Edits to a minibinder against ribonuclease VapC

The starting design is an 89-residue minibinder that rests its second and third helices against the bacterial ribonuclease VapC.

Target sequence: MNDLPDINVWLALVDKRHVHHAAAAHYWFDTSVRSRAFCRITANGFLRLSSNANVLPNPLSPHEAWITYRQFLLLPIIRWLPEPPTLDDSYCALTCAPGFFHRLWTDAYLAAFAISGQCRLVSFDGDFNRFAGLDFLHLSGPPP

Starting design: GKEEFIKAVKELLELVKELKKKYSEKYDKQGEEDYSSFVSRFYLILGNQEMWLKEYIKKLEKGEAEPMPEEFLKLFQERQKELKEHYNQ

Here is the predicted structure of the unmutated complex.
């Protein structure tokens, strides 16, 4: 089974000064995790947000973001996952459910990707608990 | 052959070790006002690459691993060359 880390996990991992860095690093070195995957949305999110001064102090240039991303992809524990063919079934179910809210579209996409692709979603954002059928690892802070 | 492939992977390992050392030294020299997120990332990534290449070489020498695709080895080499060129900026 592949893990699908949310963008916030990748950002926390790559910046030693990030408040969640210790928890992201602990997750990264967990030998029980077989693989960590990018998909198009999380790869694009990583490139965009790691180069944004409002997200990271001392942000990467766009070229540096590409170098970093490409260096991750050299690791055998990193996978690239194409969009599952059945994604829209899960995506429709999640976005048509009661309580869905327009700001949740990107989160619902990732949840649908994980459900239809049989991945575990990994995020610091506990709001993912709202999505029925999602295999979710909530990273809650530094290990005790 | 196989011996030439293992030699190429060993040369790649030495380049990864060189880069890891260079970025670690650059990271250690930074102060608060000149802290670079780029530098801080690469000692962790290169460390994982080093560990993987060491174990891969051991398995290749025992006949317990298959050679990686030649195109992937070339890509790995090209990416490390790019990283080395960026370091020299």
């Amino acid at each position: 089974m592949n893990d699908l880390p949310d963008i916030n996990v990748w950002l926390a991992l790559v910046d030693k000064r990030h408040v969640h860095h210790a928890a992201a690093a602990h997750y990264w070195f967990d030998t029980s995790v077989r693989s960590r995957a990018f998909c198009r949305i999380t790869a694009n999110g990583f490139l965009r947000l790691s180069s944004n001064a409002n997200v990271l102090p001392n942000p990467l240039s766009p070229h540096e973001a590409w170098i970093t991303y490409r260096q991750f992809l050299l690791l055998p524990i990193i996978r690239w996952l194409p969009e599952p063919p059945t994604l829209d079934d899960s995506y429709c179910a999640l976005t048509c459910a009661p309580g869905f809210f327009h700001r949740l579209w990107t989160d619902a996409y990732l949840a649908a990707f994980a459900i239809s692709g049989q991945c575990r979603l990994v995020s610091f954002d506990g709001d993912f608990n709202r999505f029925a059928g999602l295999d979710f690892l909530h990273l809650s802070g530094p290990p005790p | 052959g196989k011996e030439e492939f293992i030699k190429a992977v060993k040369e790649l390992l030495e380049l990864v070790k060189e880069l890891k050392k260079k970025y670690s030294e650059k990271y250690d020299k930074q102060g608060e006002e000149d802290y670079s997120s780029f530098v801080s990332r690469f000692y962790l990534i290169l460390g994982n690459q080093e560990m993987w290449l060491k174990e891969y070489i051991k398995k290749l020498e025992k006949g317990e691993a298959e050679p990686m695709p030649e195109e992937f080895l070339k890509l790995f080499q090209e990416r490390q060359k790019e990283l080395k060129e960026h370091y020299n900026q």

Binder helix 2 runs across target V14, L60, I67, T68, Q71 and F72, while helix 3 meets target I67, R70, Q71 and L74. Helix 1 and the following loop reach target K16 and R17. All structures and binding changes here are computed from modelled interfaces, and none is measured. Each round edits the current lead, initially the starting design.

1. Problem: Binder L44, in helix 2, only grazes target H21 and F29. What does L44F do?
Solution: Predicted affinity rises, and the edit is kept. F44 packs against target L13, although binder R41 loses its hydrogen bond to the target V14 backbone. The larger ring probably reaches a hydrophobic surface that leucine leaves uncovered.

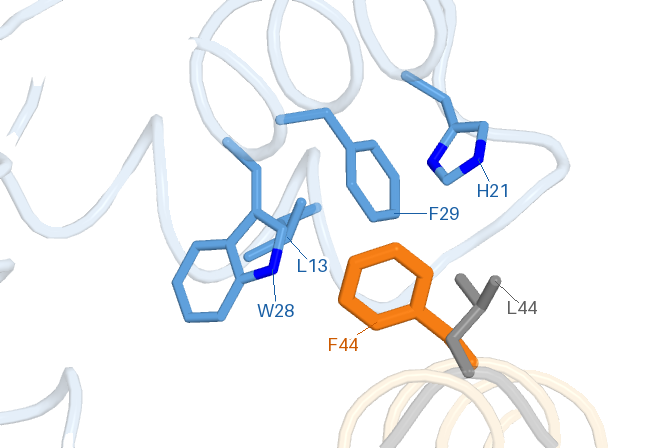
L44F with target L13, H21, W28 and F29, showing the old side chain in gray, the new one in orange and target residues in blue. Each close-up shows one of several predicted models, with close polar atoms joined by dashes; the text follows the consensus of the predictions, so the two can differ.

2. Problem: In helix 3, binder F76 rests on target L74. How does F76W fare?
Solution: The modelled interaction gets stronger, so W76 joins the current lead. It covers both L74 and P76 of the target, suggesting that this nonpolar patch suits a broader ring. Elsewhere, binder Y35 and R41 gain hydrogen bonds to target D15 and S50, respectively.

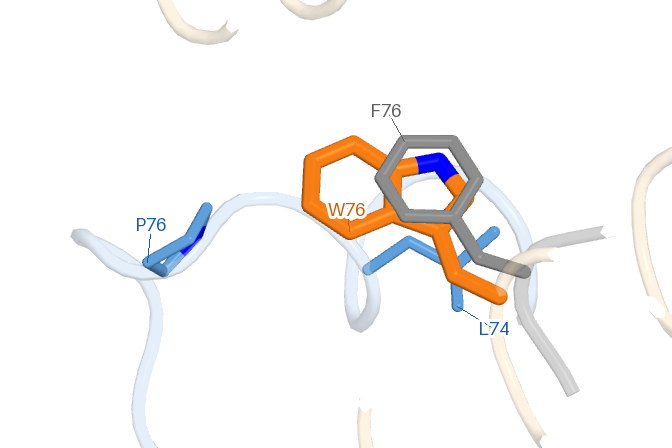
F76W beside target L74 and P76.

3. Problem: Binder R41, in helix 2, contacts target V14, L60 and T68 and hydrogen-bonds to S50. What follows from R41L?
Solution: Predicted affinity is about the same, and the current lead stands. Leucine touches target V14, T68 and F72, so nonpolar packing may compensate for the lost hydrogen bond.

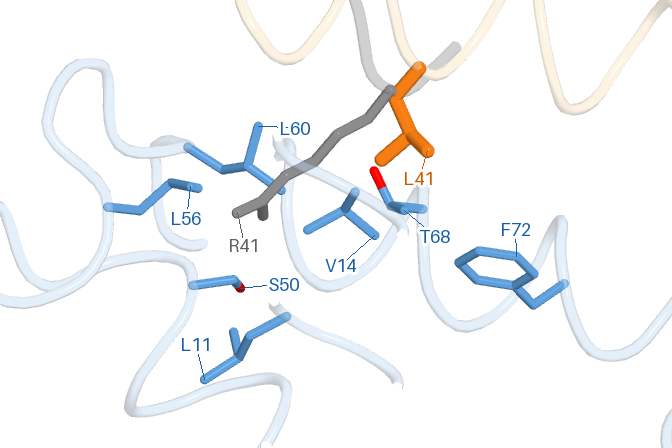
R41L among target V14, S50, L60, T68 and F72.

4. Problem: Binder Q80, in helix 3, forms a hydrogen bond with target Q71. What is the effect of Q80V?
Solution: Predicted affinity falls sharply, and Q80 stays. Valine scarcely reaches target Q71, and binder F38 loses contact with target I67. The short nonpolar side chain cannot replace the hydrogen bond, which is the likely source of the penalty.

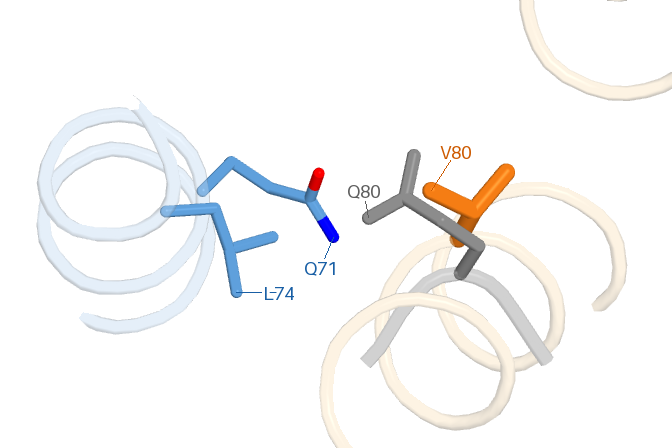
Q80V with target Q71 and L74.

5. Problem: Binder F42, in helix 2, lies against target I67, T68 and Q71. How does F42M compare?
Solution: Predicted affinity is much higher, and the edit is carried forward. Methionine retains target T68 and Q71, while binder F38 and I45 gain contact with T68. Binder F44 trades target F29 for V14. A slimmer, flexible side chain may let its neighbours settle more closely onto the target.

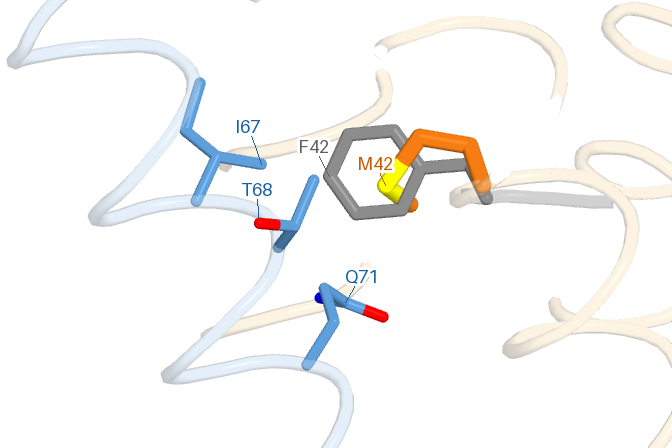
F42M beside target I67, T68 and Q71.

6. Problem: Binder S37, in helix 2, makes only glancing contact with target L56, N58 and L60. What happens with S37L?
Solution: The edit is predicted to be tolerated, with no clear gain, and is set aside. Leucine packs against target L60, but binder F38 loses target T68 and several hydrogen bonds rearrange. These changes may cancel out.

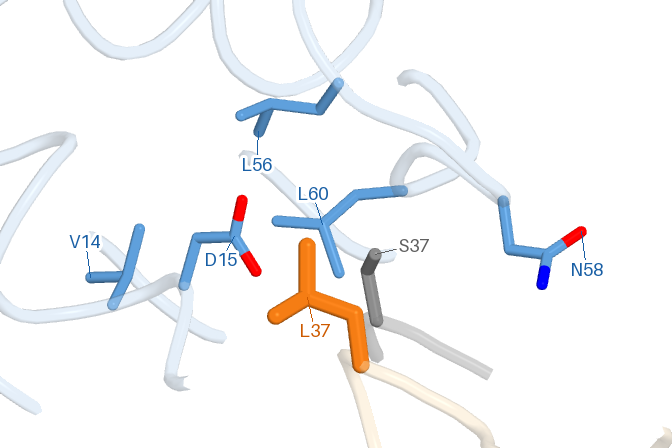
S37L near target L56, N58 and L60.

7. Problem: The ring of binder F38, in helix 2, spans target L60, E64, I67 and T68. What does F38K bring?
Solution: The modelled interaction gets weaker, so F38 remains. Lysine keeps target L60 and forms a salt bridge with E64, but gives up I67 and T68. The charge pair apparently cannot repay the loss of the ring's broad packing.

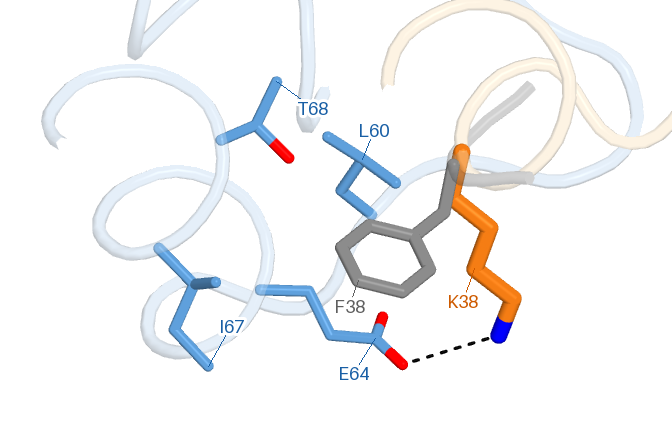
F38K with target L60, E64, I67 and T68.

8. Problem: Binder loop residue Y35 leans on target R17, hydrogen-bonds to D15 and makes a backbone hydrogen bond with N58. How does Y35V fare?
Solution: Predicted affinity holds about level, and Y35 is retained. Valine replaces those contacts with a backbone hydrogen bond to target R17. New polar links nearby, including a salt bridge from binder E32 to target K16, may make up the difference.

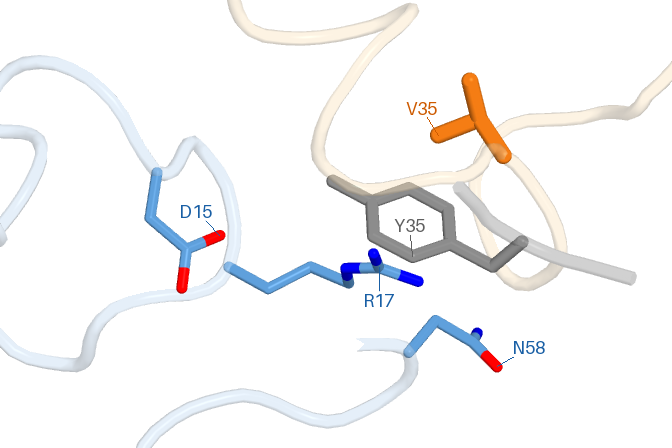
Y35V beside target D15, R17 and N58.

9. Problem: Binder I45, in helix 2, sits against target T68, Q71 and F72. What is the result of I45M?
Solution: This edit is predicted to be damaging and is dropped. Methionine keeps target Q71 and F72 but exchanges T68 for V14. Binder F38 also loses target T68, and binder L83 loses target Q71. Branched, less flexible isoleucine may brace this region better.

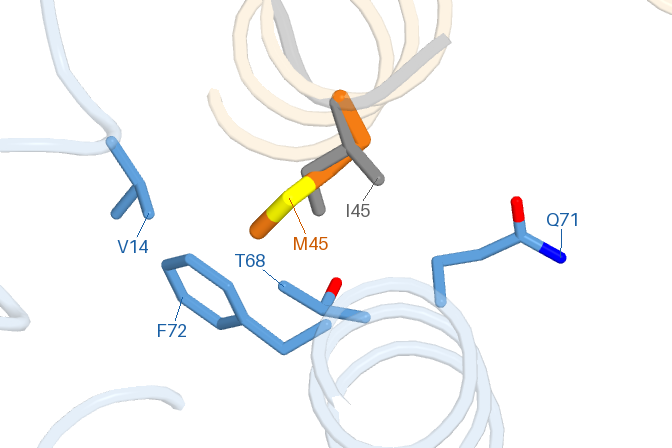
I45M among target V14, T68, Q71 and F72.

10. Problem: Binder F38 still covers target L60, E64, I67 and T68. What does adding a hydroxyl through F38Y do?
Solution: The modelled interaction is essentially unchanged, and the current lead keeps F38. Tyrosine touches the same target residues. Together with the lysine result, this suggests that the ring's packing is what matters here.

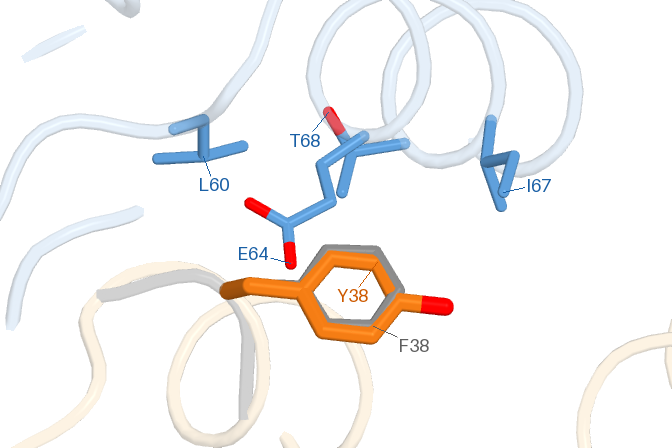
F38Y with target L60, E64, I67 and T68.

11. Problem: Binder L83, in helix 3, contacts target Q71. What follows from shortening it with L83A?
Solution: Predicted affinity hardly moves, so L83 stays. Alanine only brushes target Q71, while binder M42 gains target I67 and binder F44 regains target F29. The leucine contact seems either minor or readily compensated.

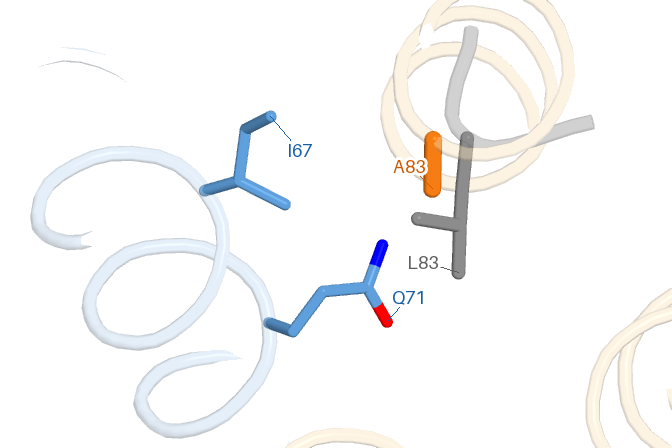
L83A near target I67 and Q71.

12. Problem: Binder M42, in helix 2, touches target T68 and Q71. How does M42W compare?
Solution: Predicted affinity is far lower, and M42 remains. Tryptophan contacts target E64 and I67 and hydrogen-bonds to T68, but leaves Q71. Binder F38 loses both I67 and T68 on the target. Since methionine also outperforms phenylalanine here, a bulky ring probably crowds the neighbouring packing.

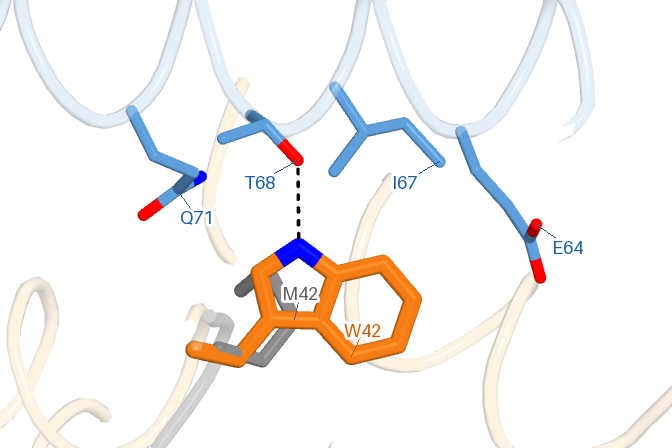
M42W among target E64, I67, T68 and Q71.

13. Problem: In helix 2, binder R41 touches target V14, L60 and T68 and hydrogen-bonds to S50, while binder Y43 has no consistent target contact. What does R41A/Y43D do?
Solution: The pair is predicted to be advantageous, and both edits enter the current lead. A41 packs against target V14, with a hydrogen bond between their backbones, and D43 forms a salt bridge with target K16. A closer approach to this target loop and complementary charge could each help, but neither edit is tested alone.

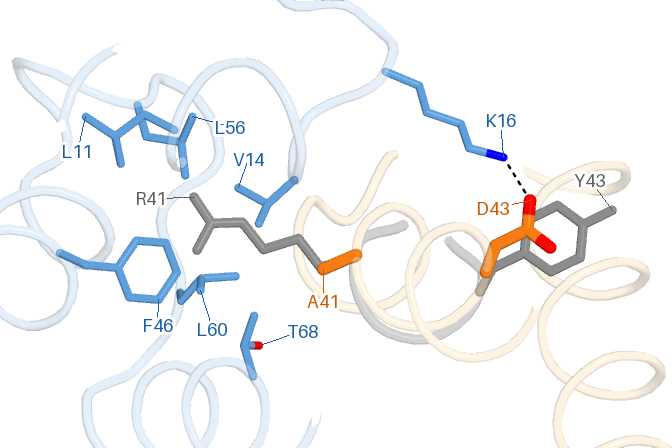
R41A/Y43D with target V14, K16, L60 and T68.

14. Problem: Binder N48, in helix 2, hydrogen-bonds to target W28 and contacts F29 and L75. What happens with N48M?
Solution: Predicted affinity is similar, and the edit is not adopted. Methionine lies against target W28, F29, F72 and L75. The added hydrophobic contact plausibly balances the missing hydrogen bond.

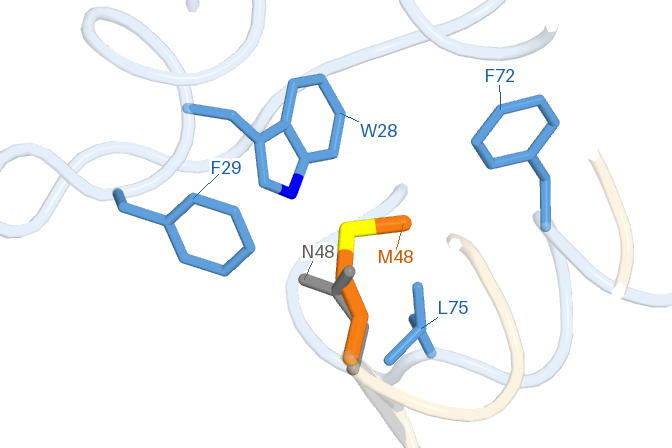
N48M beside target W28, F29, F72 and L75.

15. Problem: Binder F44, in helix 2, now nestles against target L13, H21, W28 and F29. How does F44Y fare?
Solution: The modelled interaction is about as strong as before, so F44 stays. Tyrosine keeps only target L13 and H21, and binder N48 loses its hydrogen bond to target W28. The contacts do not explain why these losses cost so little.

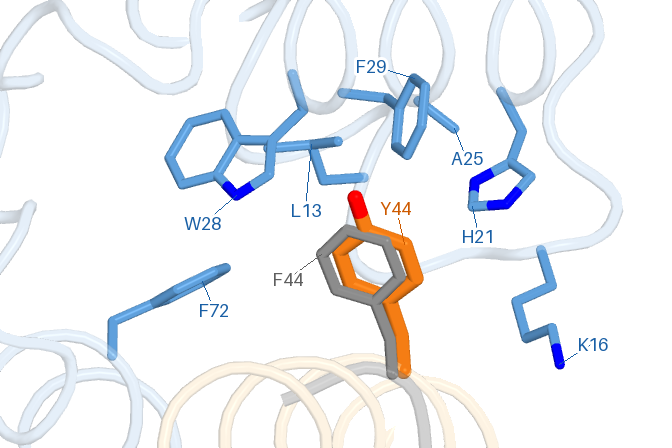
F44Y among target L13, H21, W28 and F29.

16. Problem: Binder loop residue Q30 skims target R17, and binder R79, in helix 3, touches target L74 and the similarly charged R70. What is the effect of Q30M/R79L?
Solution: The pair is predicted to be neutral, and neither edit is kept. M30 still hardly reaches target R17, and L79 contacts only target L74. Relief of charge repulsion may offset lost packing, though the separate effects are unknown.

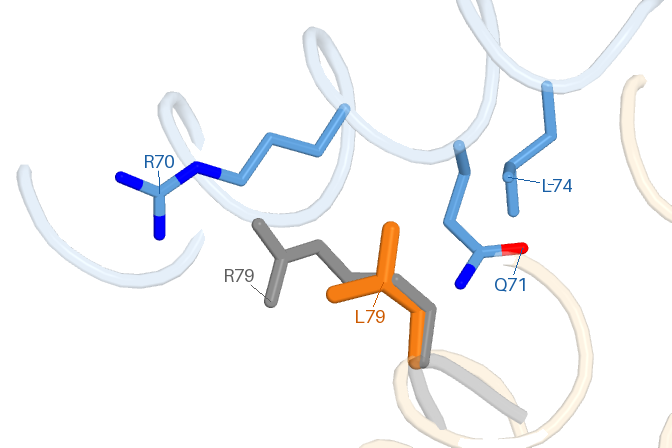
R79L with target R70, Q71 and L74.

The best design overall comes from round 13 and carries R41A/F42M/Y43D/L44F/F76W. Its predicted affinity is far higher than that of the starting design, and its interface is modelled with confidence.

Final design: GKEEFIKAVKELLELVKELKKKYSEKYDKQGEEDYSSFVSAMDFILGNQEMWLKEYIKKLEKGEAEPMPEEFLKLWQERQKELKEHYNQ

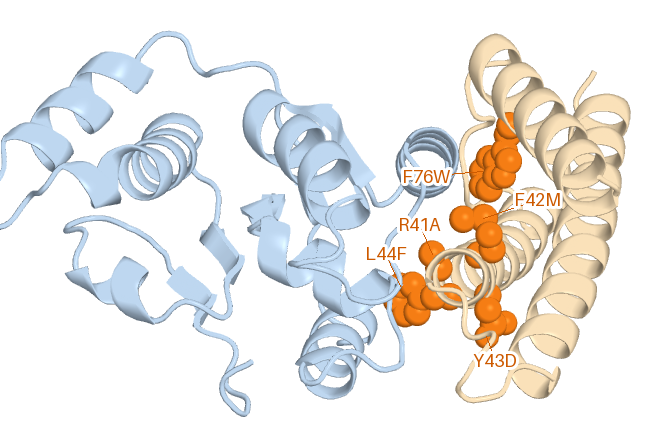
The whole final complex, with the target pale blue, the binder pale orange and side chains that differ from the start as orange spheres.

Against this target, the predictions favor a closely fitted hydrophobic face on binder helix 2. Position 38 suits phenylalanine or tyrosine over target L60, E64 and I67. Position 42 suits flexible methionine beside target T68 and Q71, whereas position 45 prefers isoleucine to methionine against Q71 and F72. Larger rings are favored at binder 44, where phenylalanine or tyrosine meets target L13 and H21, and at binder 76 in helix 3, where tryptophan spans target L74 and P76.

Among polar contacts, the predictions strongly favor keeping the hydrogen bond from binder Q80 to target Q71. They also favor alanine at binder 41 together with aspartate at 43, facing target V14 and K16. Binder positions 30, 35, 37, 48, 79 and 83 accept the edits tried without clear benefit. The choices predicted to weaken binding are an aromatic ring at 42, valine at 80, lysine at 38 and methionine at 45. A new salt bridge or hydrogen bond appears to be a poor trade when it costs binder position 38 its packing against target I67 and T68.